Biochemist: What is the target, and where does the binder sit? Here are the starting sequences.

Target: MAIEAELKVVVRQPAEVMAALDERARGVVEVYQDTYYDVPDGSLMAGDRELRVRTVHGPEKTRSILTYKEPRVDDASGSKPEHETEVSNPAAVHAMFRALGYEPRIAFEKHCRNYRFTAAGREMLATLVRVPELDGTFLEVETQADPDDLDAALTAVRAILTDLGITDQDLTTQQYTDAVAAQRR

Binder: GKQYKEEYEFFLETLEKLLKQYEKLPEKLKKGNFKNPKDREELKKKIEKIKNEIKRMIMVLIAWLTEL

The two are predicted to dock like this:
Amino acid sequence: MAIEAELKVVVRQPAEVMAALDERARGVVEVYQDTYYDVPDGSLMAGDRELRVRTVHGPEKTRSILTYKEPRVDDASGSKPEHETEVSNPAAVHAMFRALGYEPRIAFEKHCRNYRFTAAGREMLATLVRVPELDGTFLEVETQADPDDLDAALTAVRAILTDLGITDQDLTTQQYTDAVAAQRR
Amino acid sequence: GKQYKEEYEFFLETLEKLLKQYEKLPEKLKKGNFKNPKDREELKKKIEKIKNEIKRMIMVLIAWLTEL
Repeated sequence: MAIEAELKVVVRQPAEVMAALDERARGVVEVYQDTYYDVPDGSLMAGDRELRVRTVHGPEKTRSILTYKEPRVDDASGSKPEHETEVSNPAAVHAMFRALGYEPRIAFEKHCRNYRFTAAGREMLATLVRVPELDGTFLEVETQADPDDLDAALTAVRAILTDLGITDQDLTTQQYTDAVAAQRR
Repeated sequence: GKQYKEEYEFFLETLEKLLKQYEKLPEKLKKGNFKNPKDREELKKKIEKIKNEIKRMIMVLIAWLTEL
């Protein structure tokens, strides 16, 4: 079972961070259209679980991804085991979830600039994120880890953040779903 | 960077080509003399595909421009 070893930050100097990431890899702009599902009583959210259909619009193609995330296994980072697959027919998946009694809990767009590179022998994904409904810019840095490898993976992710000039005070575990819901009130 | 300028220019050229196709094809569908109903349906699917590609590219372009 793969864990998404991830740290998320609020970026105070997005132009500087983007320039530093551009030195590591080519940035690719993608727009994510995320739909998070739950049962009517909200038991997935209450149990720290996520069920998401994401459609990714990139420069060359559109693809869709079904993701299920299990409760966090590390409180400081919020890292969660994840199960993920591409789906060729997202409309059918949306219809299946509704037929099974799930409802869209929240849906929103993320405007992403993705950087993929190798560091510390690991494949890294760094993503600069803007959510149109939210102020500011976020950065997510992640790599895949097994449970016994999680601390080493997070240490490697942290080293990238340090190289980008980002300190622990910029770290956040606030979920985009909560932030978007709060903004809509 | 200079590499992003070249990508941006290629992206805009591709979008321009799709827009020119989308401008022409609905008129062909309206005025076309289709001997085979399957040919009309295939043109409808092509138009819808091009429309969806244009929507995707505009969405990505907007995201790109709001970061730059």

Structural biologist: The target is a CYTH domain-containing protein. The site spans several strands, nearby loops and part of a helix, and the 68-residue minibinder meets it with two helices. All effects on binding described here come from structures predicted by a model, not from laboratory measurements.

Biochemist: What does the first round, E7K, do to the binder?

Structural biologist: Computed binding goes down. E7, in helix 1, forms a salt bridge with target R26, and with lysine the binder cannot be placed reliably. Attraction probably turns into repulsion. The start remains the running best.

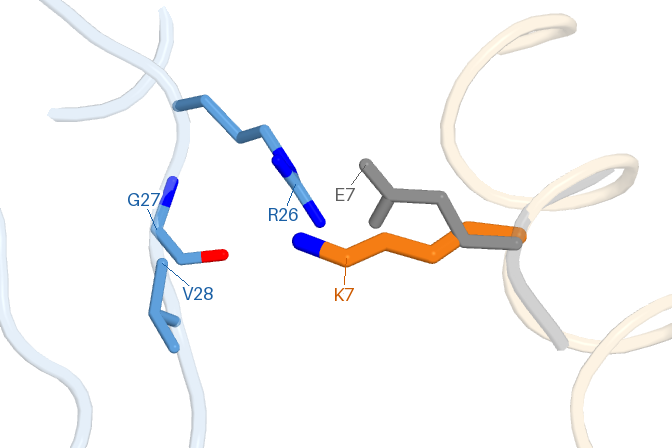
E7K overlaid on the earlier pose near target R26, with the old side chain gray, the new one orange and target residues blue. The close-ups each come from a single predicted structure, whose polar contacts are dashed; the description keeps to bonds found in a majority of the models.

Biochemist: And R56G, in helix 2?

Structural biologist: It underperforms in silico. R56 lies against target H57, E60, K61 and T62 and hydrogen-bonds to the backbone of G58 and P59. Glycine has no side chain to hold that loop, which may be why the pose becomes uncertain.

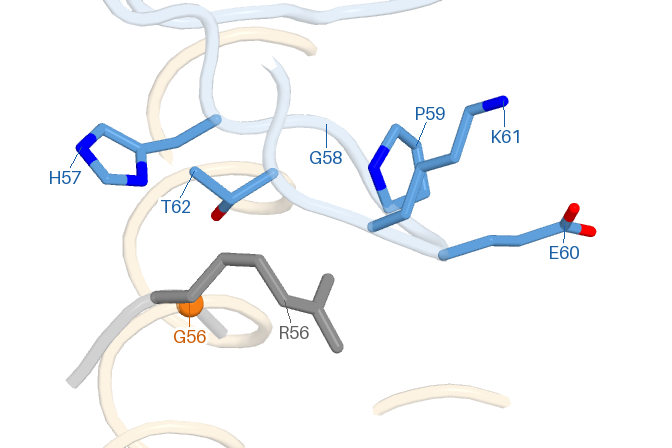
R56G overlaid on the earlier pose, beside target H57 through T62.

Biochemist: What about E7P+F11N+A63S?

Structural biologist: That is a poorer predicted binder, with no dependable pose. The original residues meet target R26, P59 and H111, respectively. Proline can disrupt a helix and the other changes make nonpolar side chains polar, but their effects cannot be separated.

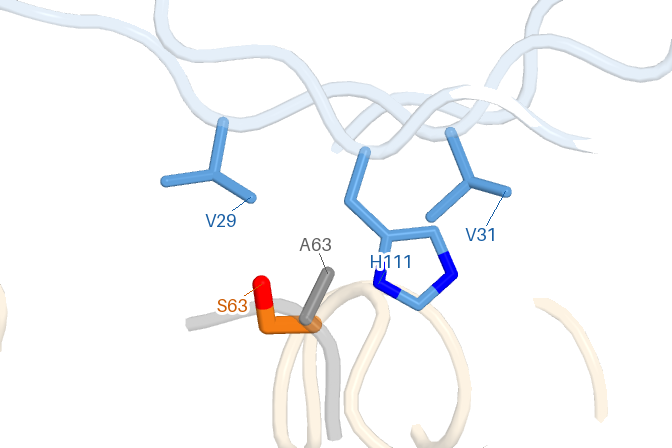
A63S overlaid on the earlier pose, near target V29, V31 and H111.

Biochemist: How does Y4T+E7Q+V60K fare?

Structural biologist: It underperforms in silico. Originally, binder Y4 hydrogen-bonds to target D22 and the G27 backbone, E7 pairs with target R26, and V60 rests on target H57, G58 and P59. The variant's placement is too doubtful to say which contacts survive.

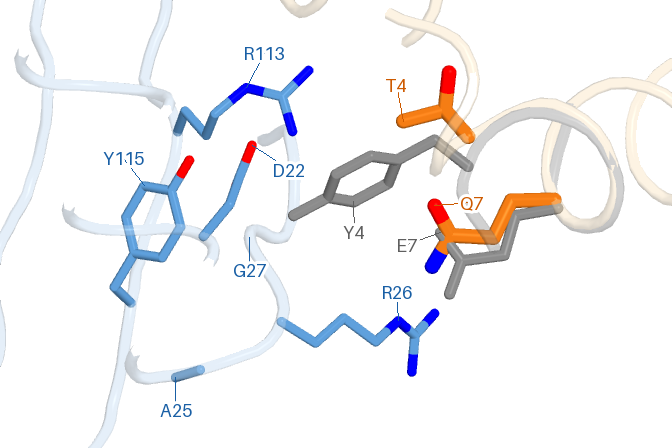
Y4T+E7Q overlaid on the earlier pose, near target D22, R26 and G27.

Biochemist: And E7D+E67F+L68F?

Structural biologist: Computed binding goes up sharply, making this the running best. D7 keeps the salt bridge to target R26. Where E67 touched target M18 and paired with R113, F67 nestles among target V29, H111, C112, R113, L128 and R130. At the binder's tip, F68 reaches target M18, whereas leucine had no lasting contact.

Elsewhere, binder Q3 gains a hydrogen bond to the target's G27 backbone, E6 pairs with target R26, and F10 meets target P59, while Y4 leaves target D22 and R56 leaves target H57. Burying an aromatic ring against the strands plausibly helps, though this round isolates no single change.

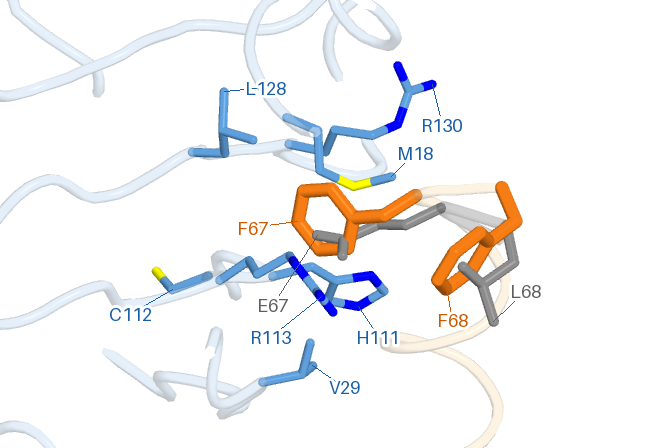
E67F+L68F with target M18, V29, H111, C112, R113, L128 and R130.

Biochemist: From that design, what does F67I do?

Structural biologist: It gives a far poorer predicted binder. Isoleucine retains target H111 and C112 but loses V29, R113, L128 and R130. Hydrophobicity alone seems insufficient, and the broad ring is probably what spans this patch.

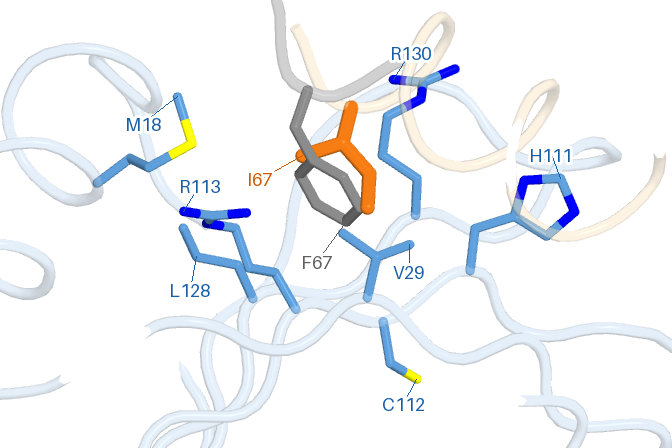
F67I with target V29, H111, C112, R113, L128 and R130.

Biochemist: What happens with E6R?

Structural biologist: Computed binding falls. The salt bridge from E6 to target R26 disappears, and arginine finds no stable partner. Binder Q3 also loses its bond to target G27. An acid appears better suited to facing the target's arginine.

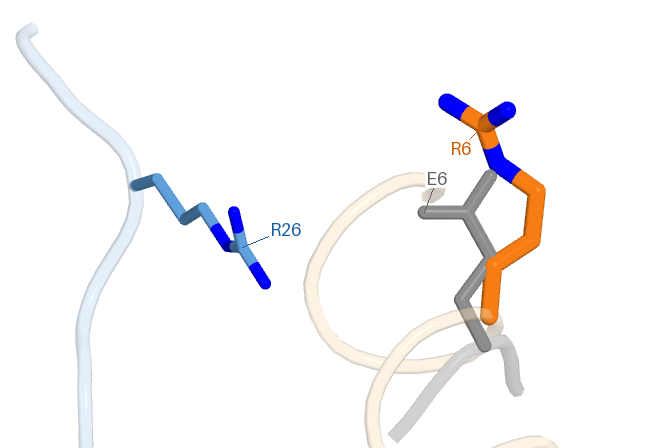
E6R beside target R26.

Biochemist: And E6R+D7E+R56G?

Structural biologist: The combination underperforms in silico. Position 6 again loses target R26, and E7 pairs with target R113 instead of R26. G56 only grazes target H57, giving up arginine's hold on the adjoining loop. Several of these shifts could contribute.

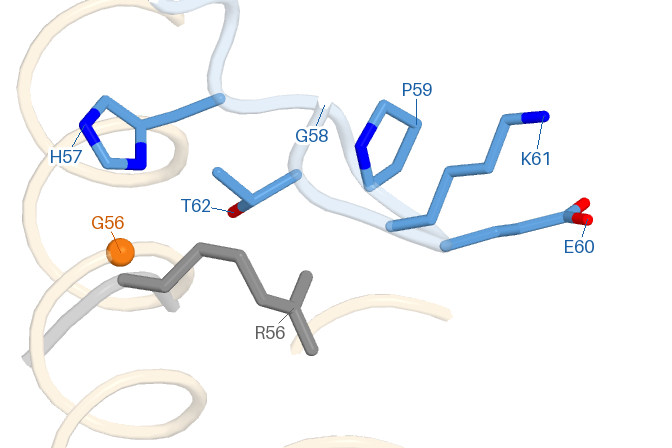
R56G beside target H57 through T62.

Biochemist: How about A63T?

Structural biologist: Computed binding drops steeply, and no trustworthy pose emerges. A63, in helix 2, sits against target H111. The likely reading is that a methyl group fits there, while the branched, polar threonine does not.

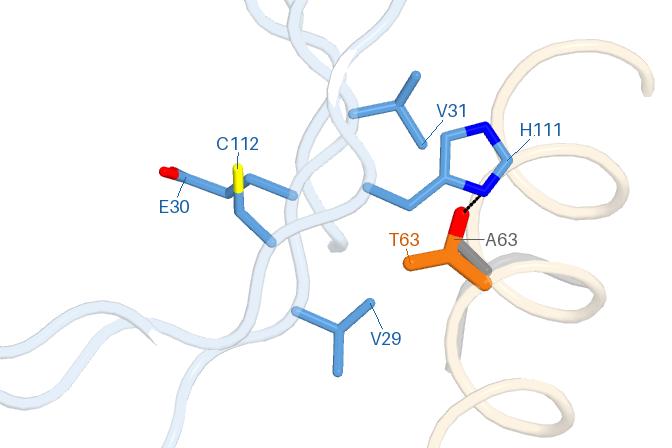
A63T near target V29, V31, H111 and C112.

Biochemist: What does R56Q give?

Structural biologist: A much poorer predicted binder, whose placement is unresolved. In the running best, R56 bonds to the backbone of target G58 and P59 and lies along E60 and K61. Glutamine can donate hydrogen bonds too, so arginine's reach or charge may be what matters.

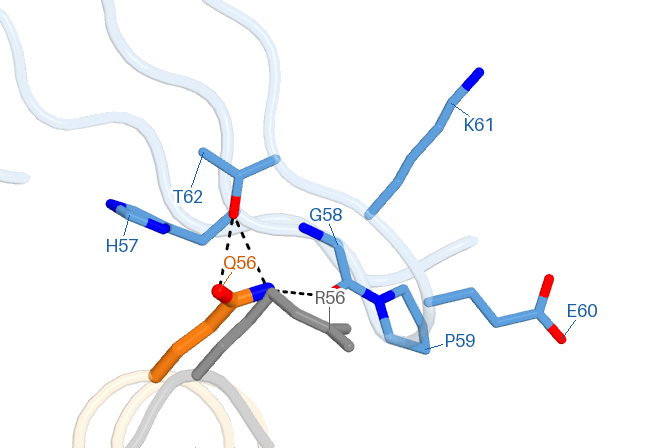
R56Q with target G58, P59, E60 and K61.

Biochemist: And Q3E?

Structural biologist: It underperforms in silico. Q3, early in helix 1, touches target R26 and bonds to the G27 backbone. Glutamate instead lies near target D22, where like charges presumably repel. Binder E6 also loses its salt bridge.

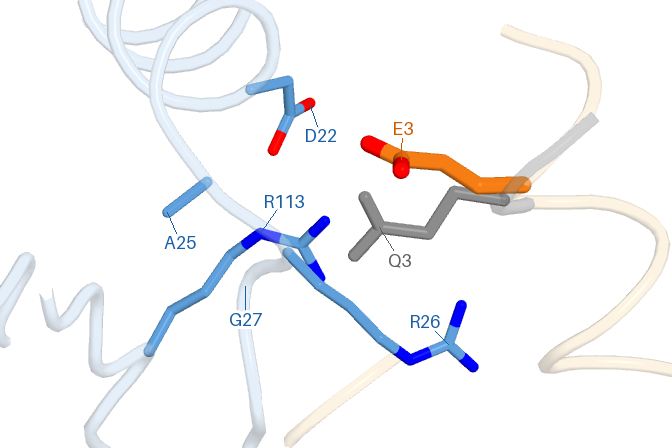
Q3E near target D22, R26 and G27.

Biochemist: What comes of F10W+R56W+F68Y?

Structural biologist: Computed binding goes far down, leaving no credible pose. F10 and R56 held the target loop around P59, and F68 covered target M18. Bulkier rings might fit badly, although losing the arginine could be enough, judging by R56Q.

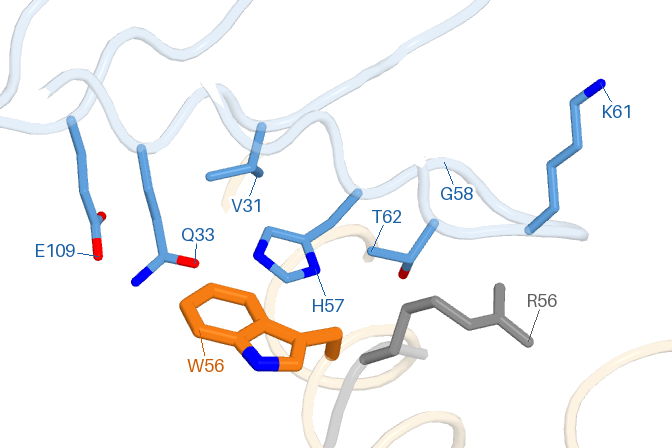
R56W near target V31, Q33, H57, G58 and K61.

Biochemist: And Q3N+F10Y+R56L?

Structural biologist: It underperforms heavily in silico. The changes shorten the side chain that reached target G27, add a hydroxyl to the ring on target P59, and remove arginine's hydrogen-bonding group beside that loop. With the pose uncertain, the cost of each is unknown.

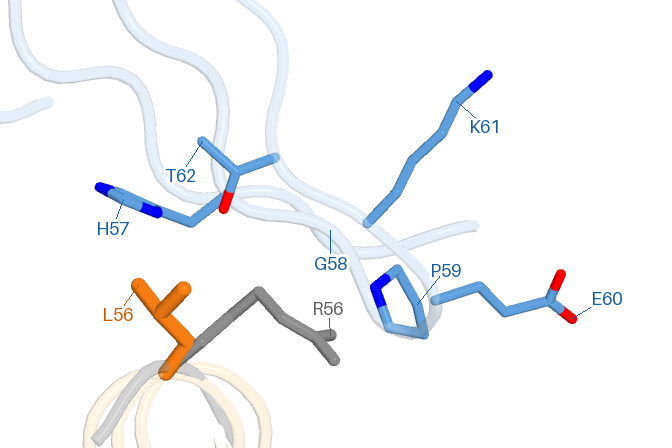
R56L overlaid on the earlier pose, beside target H57 through T62.

Biochemist: What about M59L?

Structural biologist: Computed binding is essentially unchanged. Leucine lies against target V31 and H57 just as methionine does, suggesting that either medium-sized nonpolar side chain serves at this helix 2 position. The running best keeps M59.

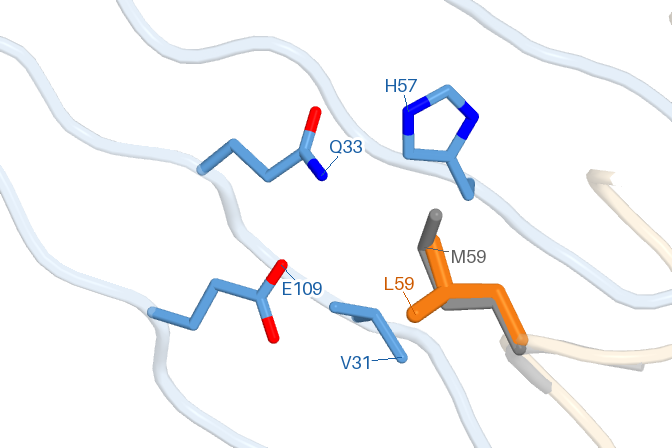
M59L with target V31, Q33 and H57.

Biochemist: And D7E on its own?

Structural biologist: It performs about equally in silico, so D7 stays. The longer acid trades target R26 for R113. Binder Q3 and Y4 gain hydrogen bonds to target D22, while Q3 leaves target R26 and G27 and E6 loses its salt bridge. These gains and losses may cancel.

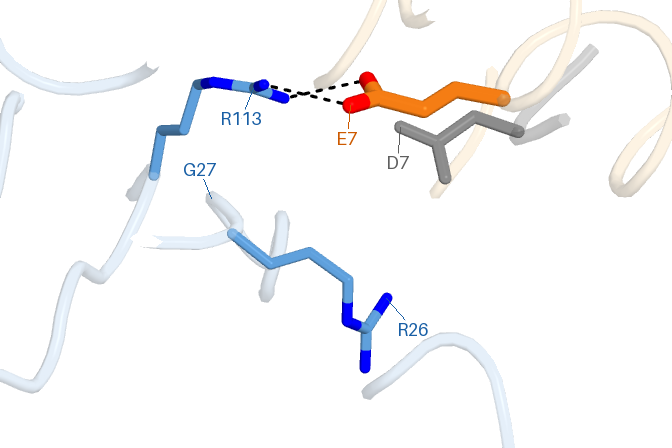
D7E with target R26, G27 and R113.

Biochemist: How does W64M do?

Structural biologist: It is a poorer predicted binder. Both side chains touch target V29, so that contact does not explain it. Binder F10 and M57 lose target P59, and E6 loses target R26, hinting that tryptophan helps set how the helices lie.

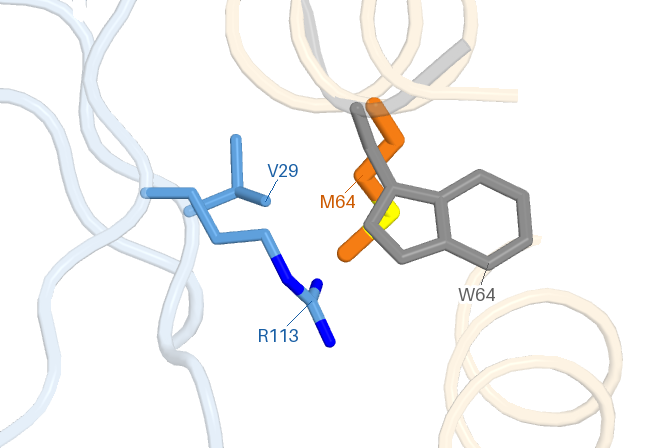
W64M near target V29 and R113.

Biochemist: What happens with V60Q?

Structural biologist: Computed binding falls a long way, and the binder has no convincing placement. In the running best, V60 is tucked against target V29, H57, G58 and P59. Glutamine is probably too long and polar for that space.

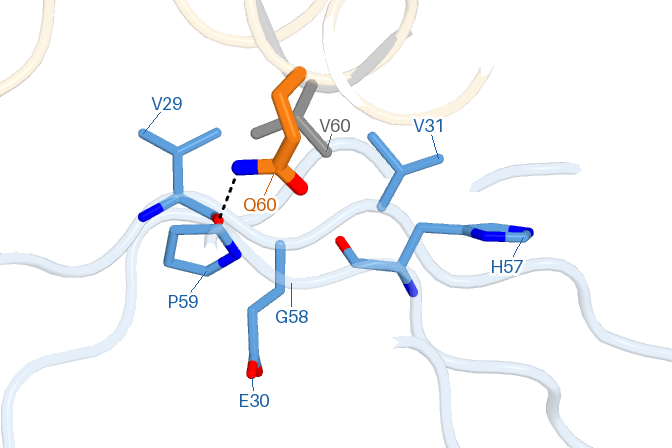
V60Q with target V29, H57, G58 and P59.

Biochemist: And T66D?

Structural biologist: It outperforms the running best in silico and replaces it. T66, near the end of helix 2, only brushes target H111 and R130. Aspartate sits against both, hydrogen-bonds to H111, and forms a salt bridge and a backbone hydrogen bond with R130. Binder F67 also picks up target V129. The complementary charge plausibly secures the edge of the patch under that ring.

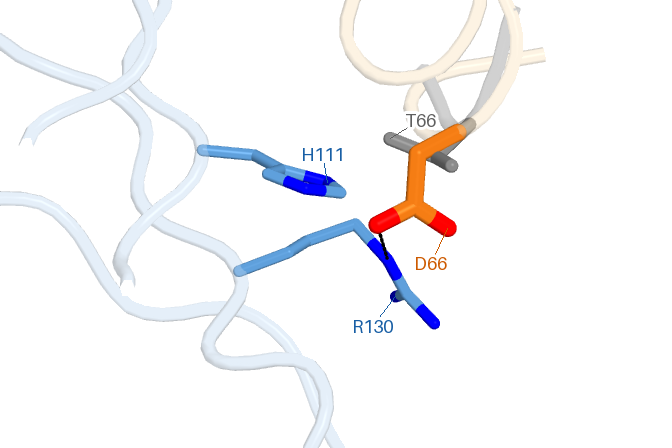
T66D with target H111 and R130.

Biochemist: Which design is best overall?

Structural biologist: The one carrying E7D+T66D+E67F+L68F. It is a far better predicted binder than the start, and its interface is modelled with confidence.

Its sequence: GKQYKEDYEFFLETLEKLLKQYEKLPEKLKKGNFKNPKDREELKKKIEKIKNEIKRMIMVLIAWLDFF

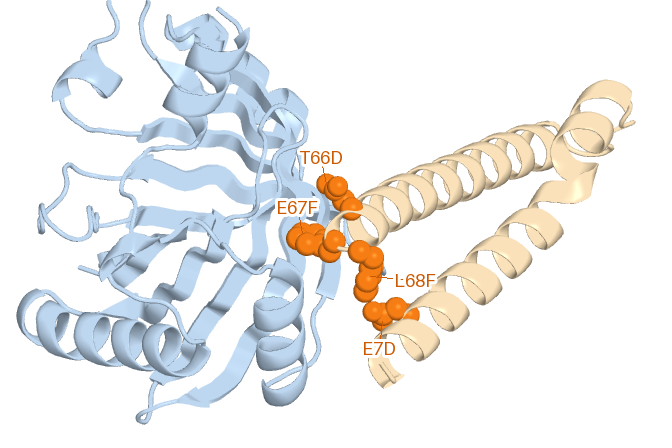
The whole final complex, with the target pale blue, the binder pale orange and side chains that differ from the start as orange spheres.

Biochemist: So what does this target want from a binder?

Structural biologist: The predictions favor phenylalanine at binder position 67, spread across the target's strands, beside an aspartate at 66 for target H111 and R130. Binder F68 covers target M18, though its contribution is never isolated. Along helix 2, they favor arginine at 56 for the backbone of target G58 and P59, methionine or leucine at 59, compact valine at 60, small alanine at 63 and tryptophan at 64.

On helix 1, they favor neutral glutamine at 3 and acids at 6 and 7 near target R26, with either acid serving at 7. Binder F10 and M57 add contacts with target P59.

The things to avoid, by these predictions, are positive charge at binder positions 6 and 7, an acid at 3, larger polar side chains at 60 and 63, trading the rings at 64 and 67 for smaller nonpolar groups, and giving up the arginine at 56.